Nanobody variants against an RXLR effector WY-domain protein

The target is a WY-domain-containing RXLR effector from the plant-pathogenic Peronosporaceae, possibly a single domain of it: MAKPMKFANEGVPKNWQGKDWQTFKWAMMNVFKENDLKDIAVGDMTEAMLASASNEAKEKFKKCRIKIMRMIGTSVPPEVLQQIRDKETGSEMWAELCSLYEGKQSEAIKAYTTRRLETEL

The starting binder is a 116-residue nanobody (VHH): QLQLVESGGGLVQAGGSLRLSCTASGSFDLAGWFRQGPGKEREFVAYINVNGGRTYYADSVKGRFTISRDNAKNTLYLQMNSLKSEDTAVYYCAAGQGSIGGQHVWGKGTRVTVSS

Folding the sequences together gives this model.
Amino acid sequence: MAKPMKFANEGVPKNWQGKDWQTFKWAMMNVFKENDLKDIAVGDMTEAMLASASNEAKEKFKKCRIKIMRMIGTSVPPEVLQQIRDKETGSEMWAELCSLYEGKQSEAIKAYTTRRLETEL
Amino acid sequence: QLQLVESGGGLVQAGGSLRLSCTASGSFDLAGWFRQGPGKEREFVAYINVNGGRTYYADSVKGRFTISRDNAKNTLYLQMNSLKSEDTAVYYCAAGQGSIGGQHVWGKGTRVTVSS
């Protein structure tokens, strides 16, 4: 049985073993929300959107982007990090991580959803 | 699909005020305003996060414009004060959908003309 996931002082998961993706995603999303990083992490706010913004705003965005990368990089096991570390931004790393783990789960979710619909009819 | 409709544009004299509204067909996450002046590229005006606690402004509007939102009404606002002729533009609202790799949805725009 895998060790329970633990959390650092800032709430970032640690010792995640690559299992129970939904709990890990939930924990990371809450960390992003608490740090006002969710919009950057999910790609809703991009560097291109801030092209005409103040230099202060651009610098703030750049620091947030680095913080997201650090949060992801310290929360995943080394073998998972190897698969996502080549991305240029934290939002790209997060998107790739979600794709890896939600792709693995999508077949099970499809099967469950189909069976539930058949039962309700 | 999320749909956004802007309103509140019009003709106003320099130094005046105008309030734009953007009503969404459903809930939305990060949202903001952009504008496109005559012969210019579309530019960022303001953003607000889903909870309303974090706002970002272009230097050209900081201190004069205020972005806000009413999530119960699925509505985004832009209060524009101390308007200048260079604020003349079509104003667009845009909203993120809060999903990974999500695309923004855009409104059709509302025209603001500031006369001197």

The site is a mostly helical stretch of the target from Asp36 to Cys64, joined by Ser91, Glu92 and Ala95. Numbering is sequential along each chain and follows no antibody scheme. Every structure and outcome here is computed, and none is measured. Each step applies its swaps to the incumbent, the best binder so far.

Step 1. If G98H/S99H is engineered into the starting binder, the target is predicted to find it a looser partner. Neither design can be placed reliably on the target, so no contact explains the loss.

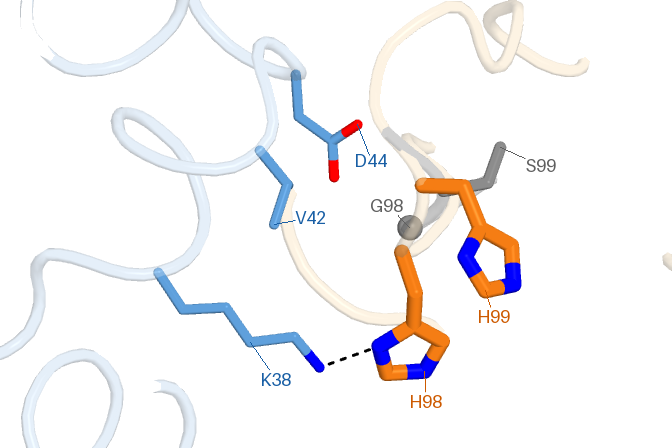
G98H/S99H near target Lys38, Val42 and Asp44, with old side chains gray, new ones orange and target residues blue. In every panel, a dashed line is a polar contact in that particular model; only those that persist from model to model count as bonds in the text.

Step 2. Given G96H/G101I, predicted binding drops. Both swaps put bulk where the binder had flexible glycine, but without a dependable pose the cause remains open.

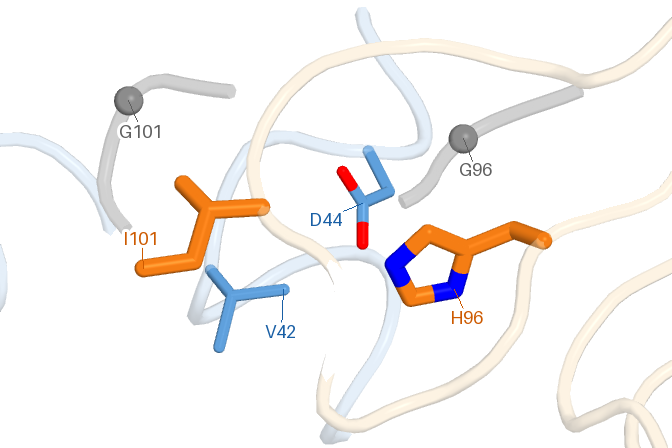
G96H/G101I near target Val42 and Asp44.

Step 3. Y47V is evaluated next, and the result is a looser predicted binder than the incumbent. The swap trades an aromatic ring for a short branched side chain, but the docking is too uncertain to show what is lost.

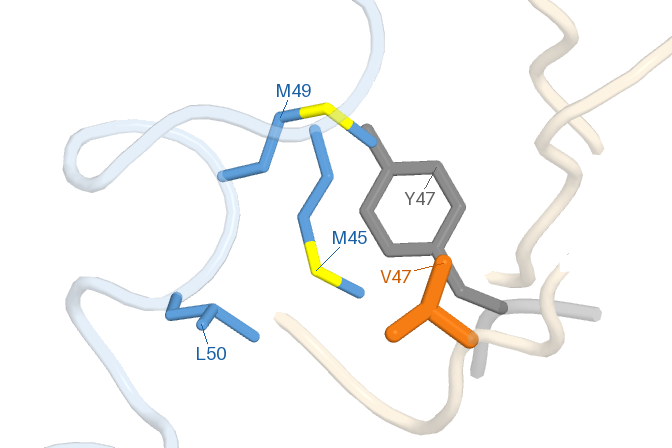
Y47V near target Met45, Met49 and Leu50.

Step 4. If N49S is introduced, the target is expected to find the binder a tighter partner. A well-defined pose appears, in which binder Ser49 hydrogen-bonds to target Asp36. The shorter side chain may fit its hydroxyl against this loop carboxylate more easily than asparagine fits its amide. N49S is carried forward.

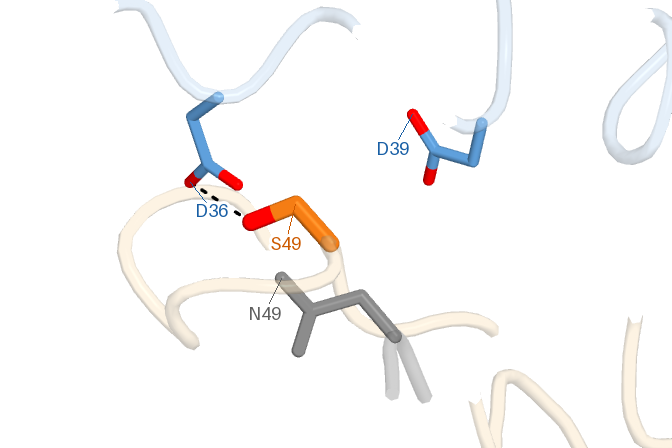
N49S near target Asp36 and Asp39.

Step 5. Given N51D, modelled binding drops sharply. Binder Asn51 hydrogen-bonds to the backbone of target Lys33 and rests against target Asp36, which its own backbone also bonds. The variant has no reliable pose. Aspartate lacks the amide's donor group and probably brings an unwelcome negative charge beside that acid.

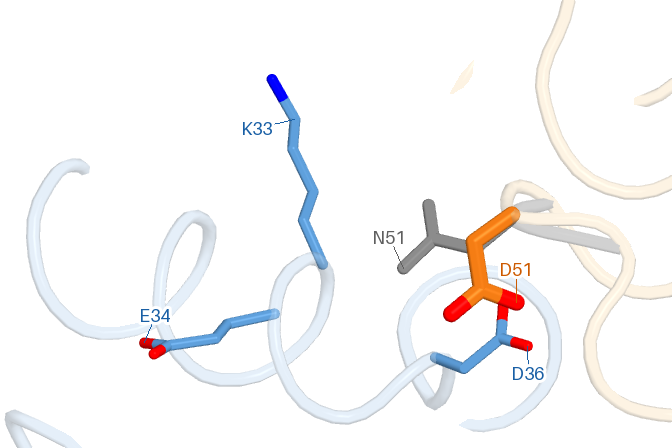
N51D laid onto the earlier pose, near target Lys33, Glu34 and Asp36.

Step 6. R54V/Y56N yields a far looser predicted binder than the incumbent. Binder Arg54 bonds to the backbone of target Asp36 and lies against target Lys60 and Cys64, while binder Tyr56 covers target Met45, Ala57, Lys60 and Phe61. With both shortened, the pose becomes uncertain, and the blame cannot be divided between them.

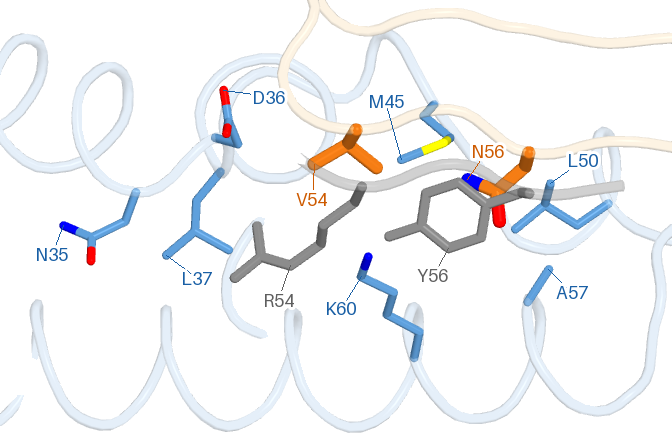
R54V/Y56N near target Asp36, Met45, Ala57 and Lys60.

Step 7. If S49R/N51L is built in, the target is predicted to find the binder a much looser partner. Binder Ser49 and Asn51 both make hydrogen bonds around target Asp36, and the variant no longer docks convincingly. Arginine may be too large here, and leucine's side chain cannot hydrogen-bond.

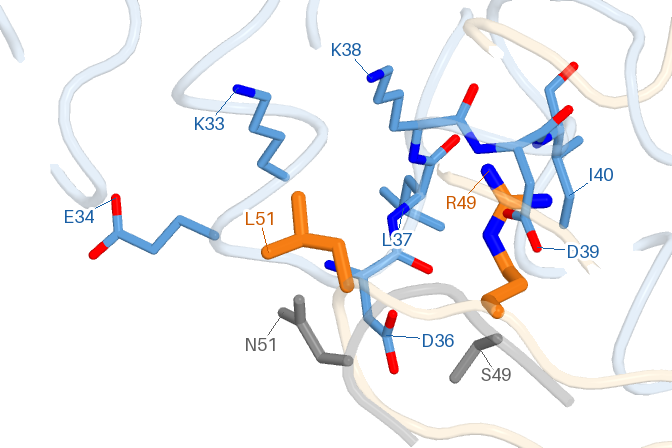
S49R/N51L laid onto the earlier pose, near target Lys33, Asp36 and Asp39.

Step 8. Given T55Y, computed binding stays about level. Binder residue 55 bonds to target Lys60 through its backbone either way, which probably explains the tolerance. Some packing shifts elsewhere, and the incumbent keeps Thr55.

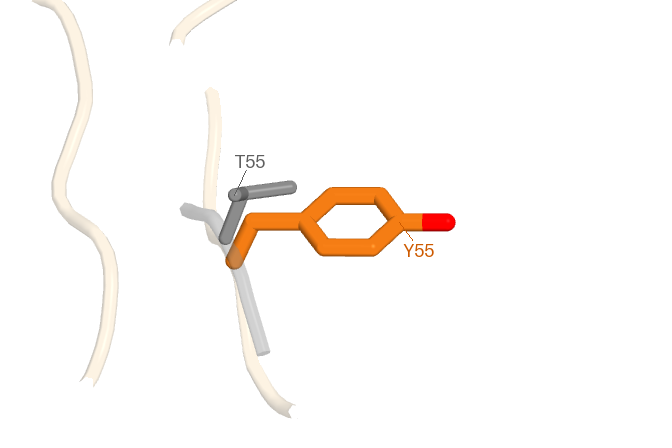
T55Y, with no target residue close enough to draw.

Step 9. D29E/I100R is evaluated, and the result is a far tighter predicted binder than the incumbent. Binder Glu29 keeps the salt bridge to target Lys38 and sheds aspartate's close approach to the like-charged target Asp44. Binder Ile100 lay against target Val42, Trp94, Ala95 and Cys98. Arginine keeps the Ala95 contact, hydrogen-bonds to the side chain and backbone of target Ser91, and pairs its backbone with that of target Val42. Backbone bonds also form from binder Gln97 and Gly101 to target Asp44 and Gly43, though a few other contacts go. Less repulsion and better hydrogen bonding may both contribute, and both swaps are carried forward.

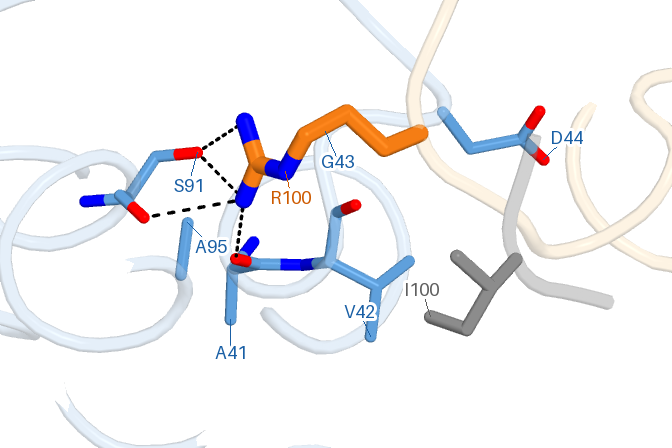
I100R, with the old binder laid onto the new pose, near target Val42, Ser91 and Ala95.

Step 10. If Y56V is engineered in, the target is expected to find the binder a far looser partner. Binder Tyr56 now spans target Met45, Leu50, Ala57, Lys60 and Phe61, of which valine reaches only Met45. Binder Thr55 also loses its bond to target Lys60. This largely nonpolar patch appears to need the breadth of a ring.

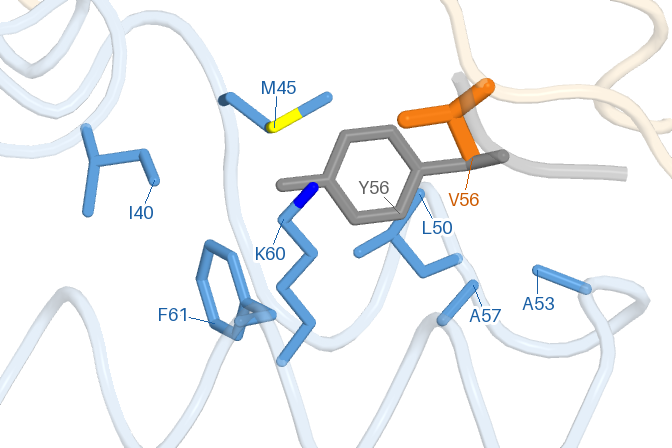
Y56V near target Met45, Leu50, Ala57, Lys60 and Phe61.

Step 11. Given G52K/G102R, predicted binding drops. Where the glycines only grazed the target, binder Lys52 bonds to target Glu34 and Asp36, and binder Arg102 meets target Gly43 and Thr46. However, binder Leu30 loses its packing and binder Glu29 comes close to target Asp44. These costs may outweigh the additions.

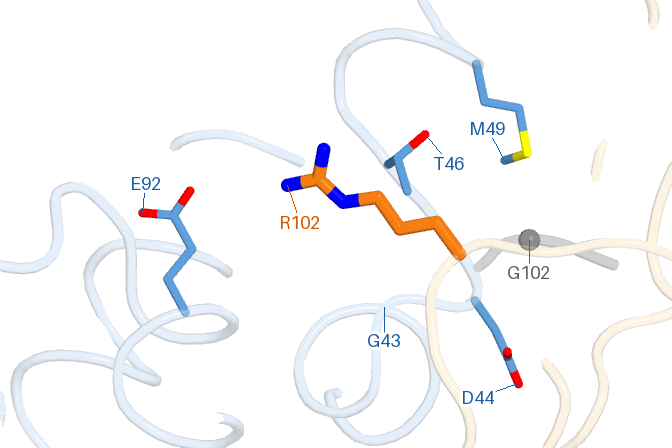
G102R near target Gly43, Asp44, Thr46 and Met49.

Step 12. S49L/R100F produces a far looser modelled binder than the incumbent. Neither new side chain can supply the hydrogen bonds that its predecessor made to target Asp36 or Ser91, and no trustworthy pose remains. Either loss could be responsible.

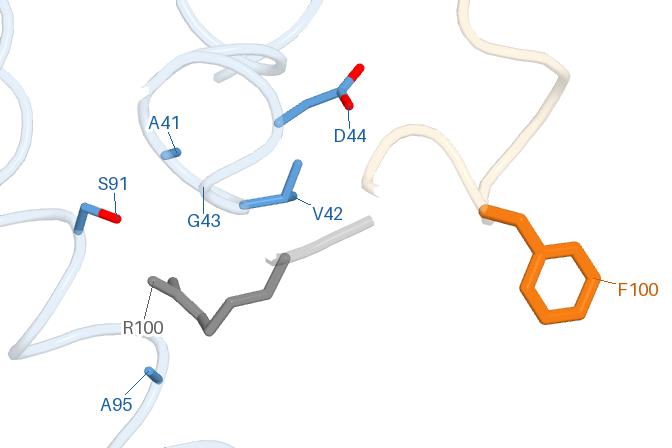
R100F laid onto the earlier pose, near target Val42, Ser91 and Ala95.

Step 13. If G52R is introduced, the target is predicted to find the binder a much looser partner. Binder Gly52 only brushes target Asp36, and the variant has no settled pose, so contacts explain little. Since the lysine variant in step 11 also lost ground, this position may need glycine's small size or backbone freedom.

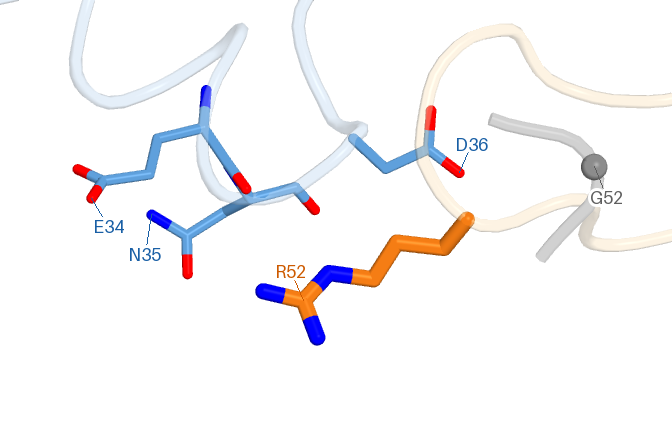
G52R laid onto the earlier pose, near target Glu34, Asn35 and Asp36.

Step 14. Given L30F, computed binding drops. Binder Leu30 sits against target Asp39, Asp44 and Met45, whereas phenylalanine meets target Asp44 and Met49. Binder Arg100 also loses its bonds to the backbones of target Val42 and Ser91, suggesting that the ring nudges the neighbouring binder loop out of place.

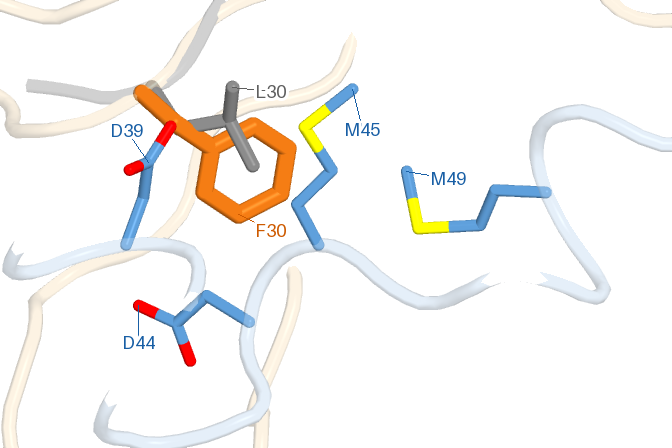
L30F near target Asp39, Asp44, Met45 and Met49.

Step 15. Y47I/H104W is evaluated, and the result is a tighter predicted binder than the incumbent. Binder Ile47 retains tyrosine's contacts with target Met45 and Met49. Binder Trp104 touches target Met49 as histidine did, and adds hydrogen bonds to the side chain and backbone of target Asp44, while binder Gly101 loses its bond to target Gly43. The new bonds offer a plausible reason, but neither swap is tested alone. Both are carried forward.

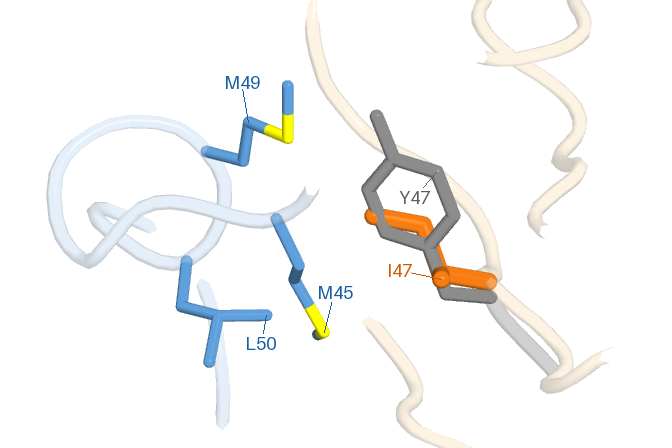
Y47I near target Met45, Met49 and Leu50.

Step 16. If I47R/R100K is built in, the target is expected to find the binder a far looser partner. The variant cannot be docked with confidence. Binder Arg47 would put a charge against target Met45 and Met49, and binder Lys100 may fail to reproduce arginine's bonds to target Ser91.

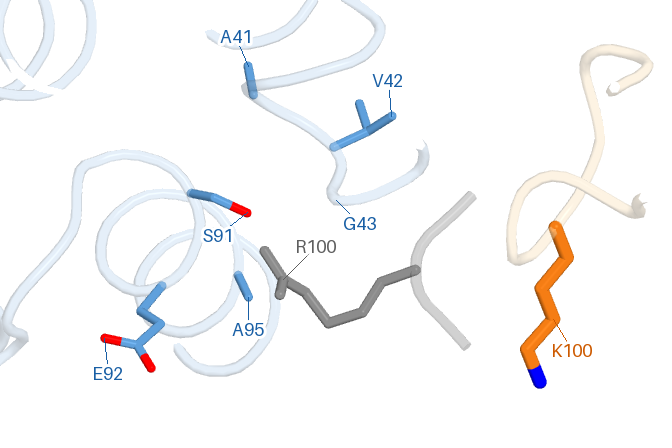
R100K laid onto the earlier pose, near target Val42, Ser91 and Ala95.

Step 17. Given Y56R/G98F, predicted binding drops steeply. The binder adopts a different pose, in which its Arg56 touches only target Ala48. Binder Phe98 gives up glycine's backbone bond to target Asp44 and occupies target Met45, Leu50 and Ala57, part of the tyrosine's former patch. Covering that patch from another position apparently does not compensate.

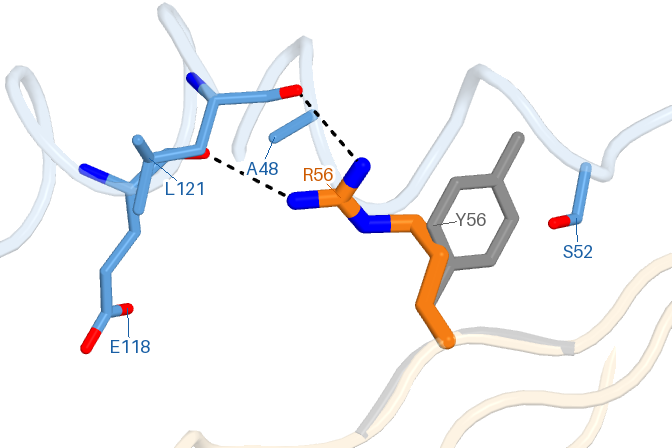
Y56R, with the old binder laid onto the new pose, near target Ala48, Ser52, Glu118 and Leu121.

The best design overall carries D29E/Y47I/N49S/I100R/H104W, has a confidently modelled interface and is predicted to bind far better than the start: QLQLVESGGGLVQAGGSLRLSCTASGSFELAGWFRQGPGKEREFVAIISVNGGRTYYADSVKGRFTISRDNAKNTLYLQMNSLKSEDTAVYYCAAGQGSRGGQWVWGKGTRVTVSS

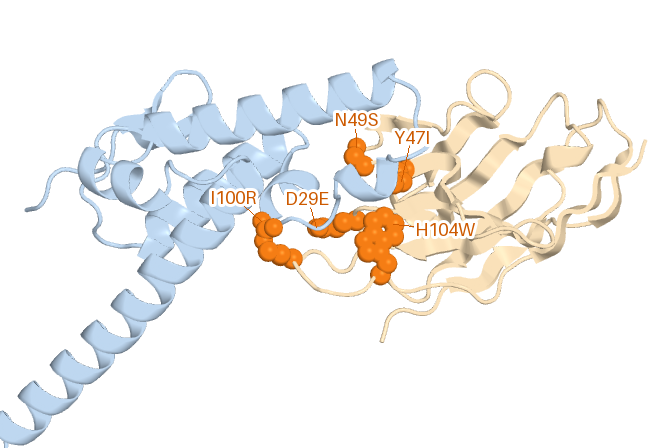
The whole final complex, with the target pale blue, the binder pale orange and side chains that differ from the start as orange spheres.

The predictions favor a binder that covers the target's nonpolar patch and hydrogen-bonds around it. At binder position 56, they favor a broad aromatic side chain, tyrosine, over target Met45, Leu50 and Phe61. Leucine suits binder position 30. Isoleucine or tyrosine at binder position 47 covers the target's methionines, although the shorter valine fared worse in the starting design.

Among polar contacts, the predictions favor a small hydroxyl, binder Ser49, at target Asp36, with binder Asn51 and Gly52 nearby. Binder Arg54 forms salt bridges to target Asp36 and Asp39 in the final model. Paired swaps also support binder Glu29 at target Lys38, binder Arg100 at target Ser91 and binder Trp104 at target Asp44.

On the binder, the predictions argue against shrinking position 56, putting an acid at 51, or adding bulk at 30 or 52. Less directly, they disfavor large side chains at 49, a positive charge at 47 or 56, and replacing Arg100, even with lysine.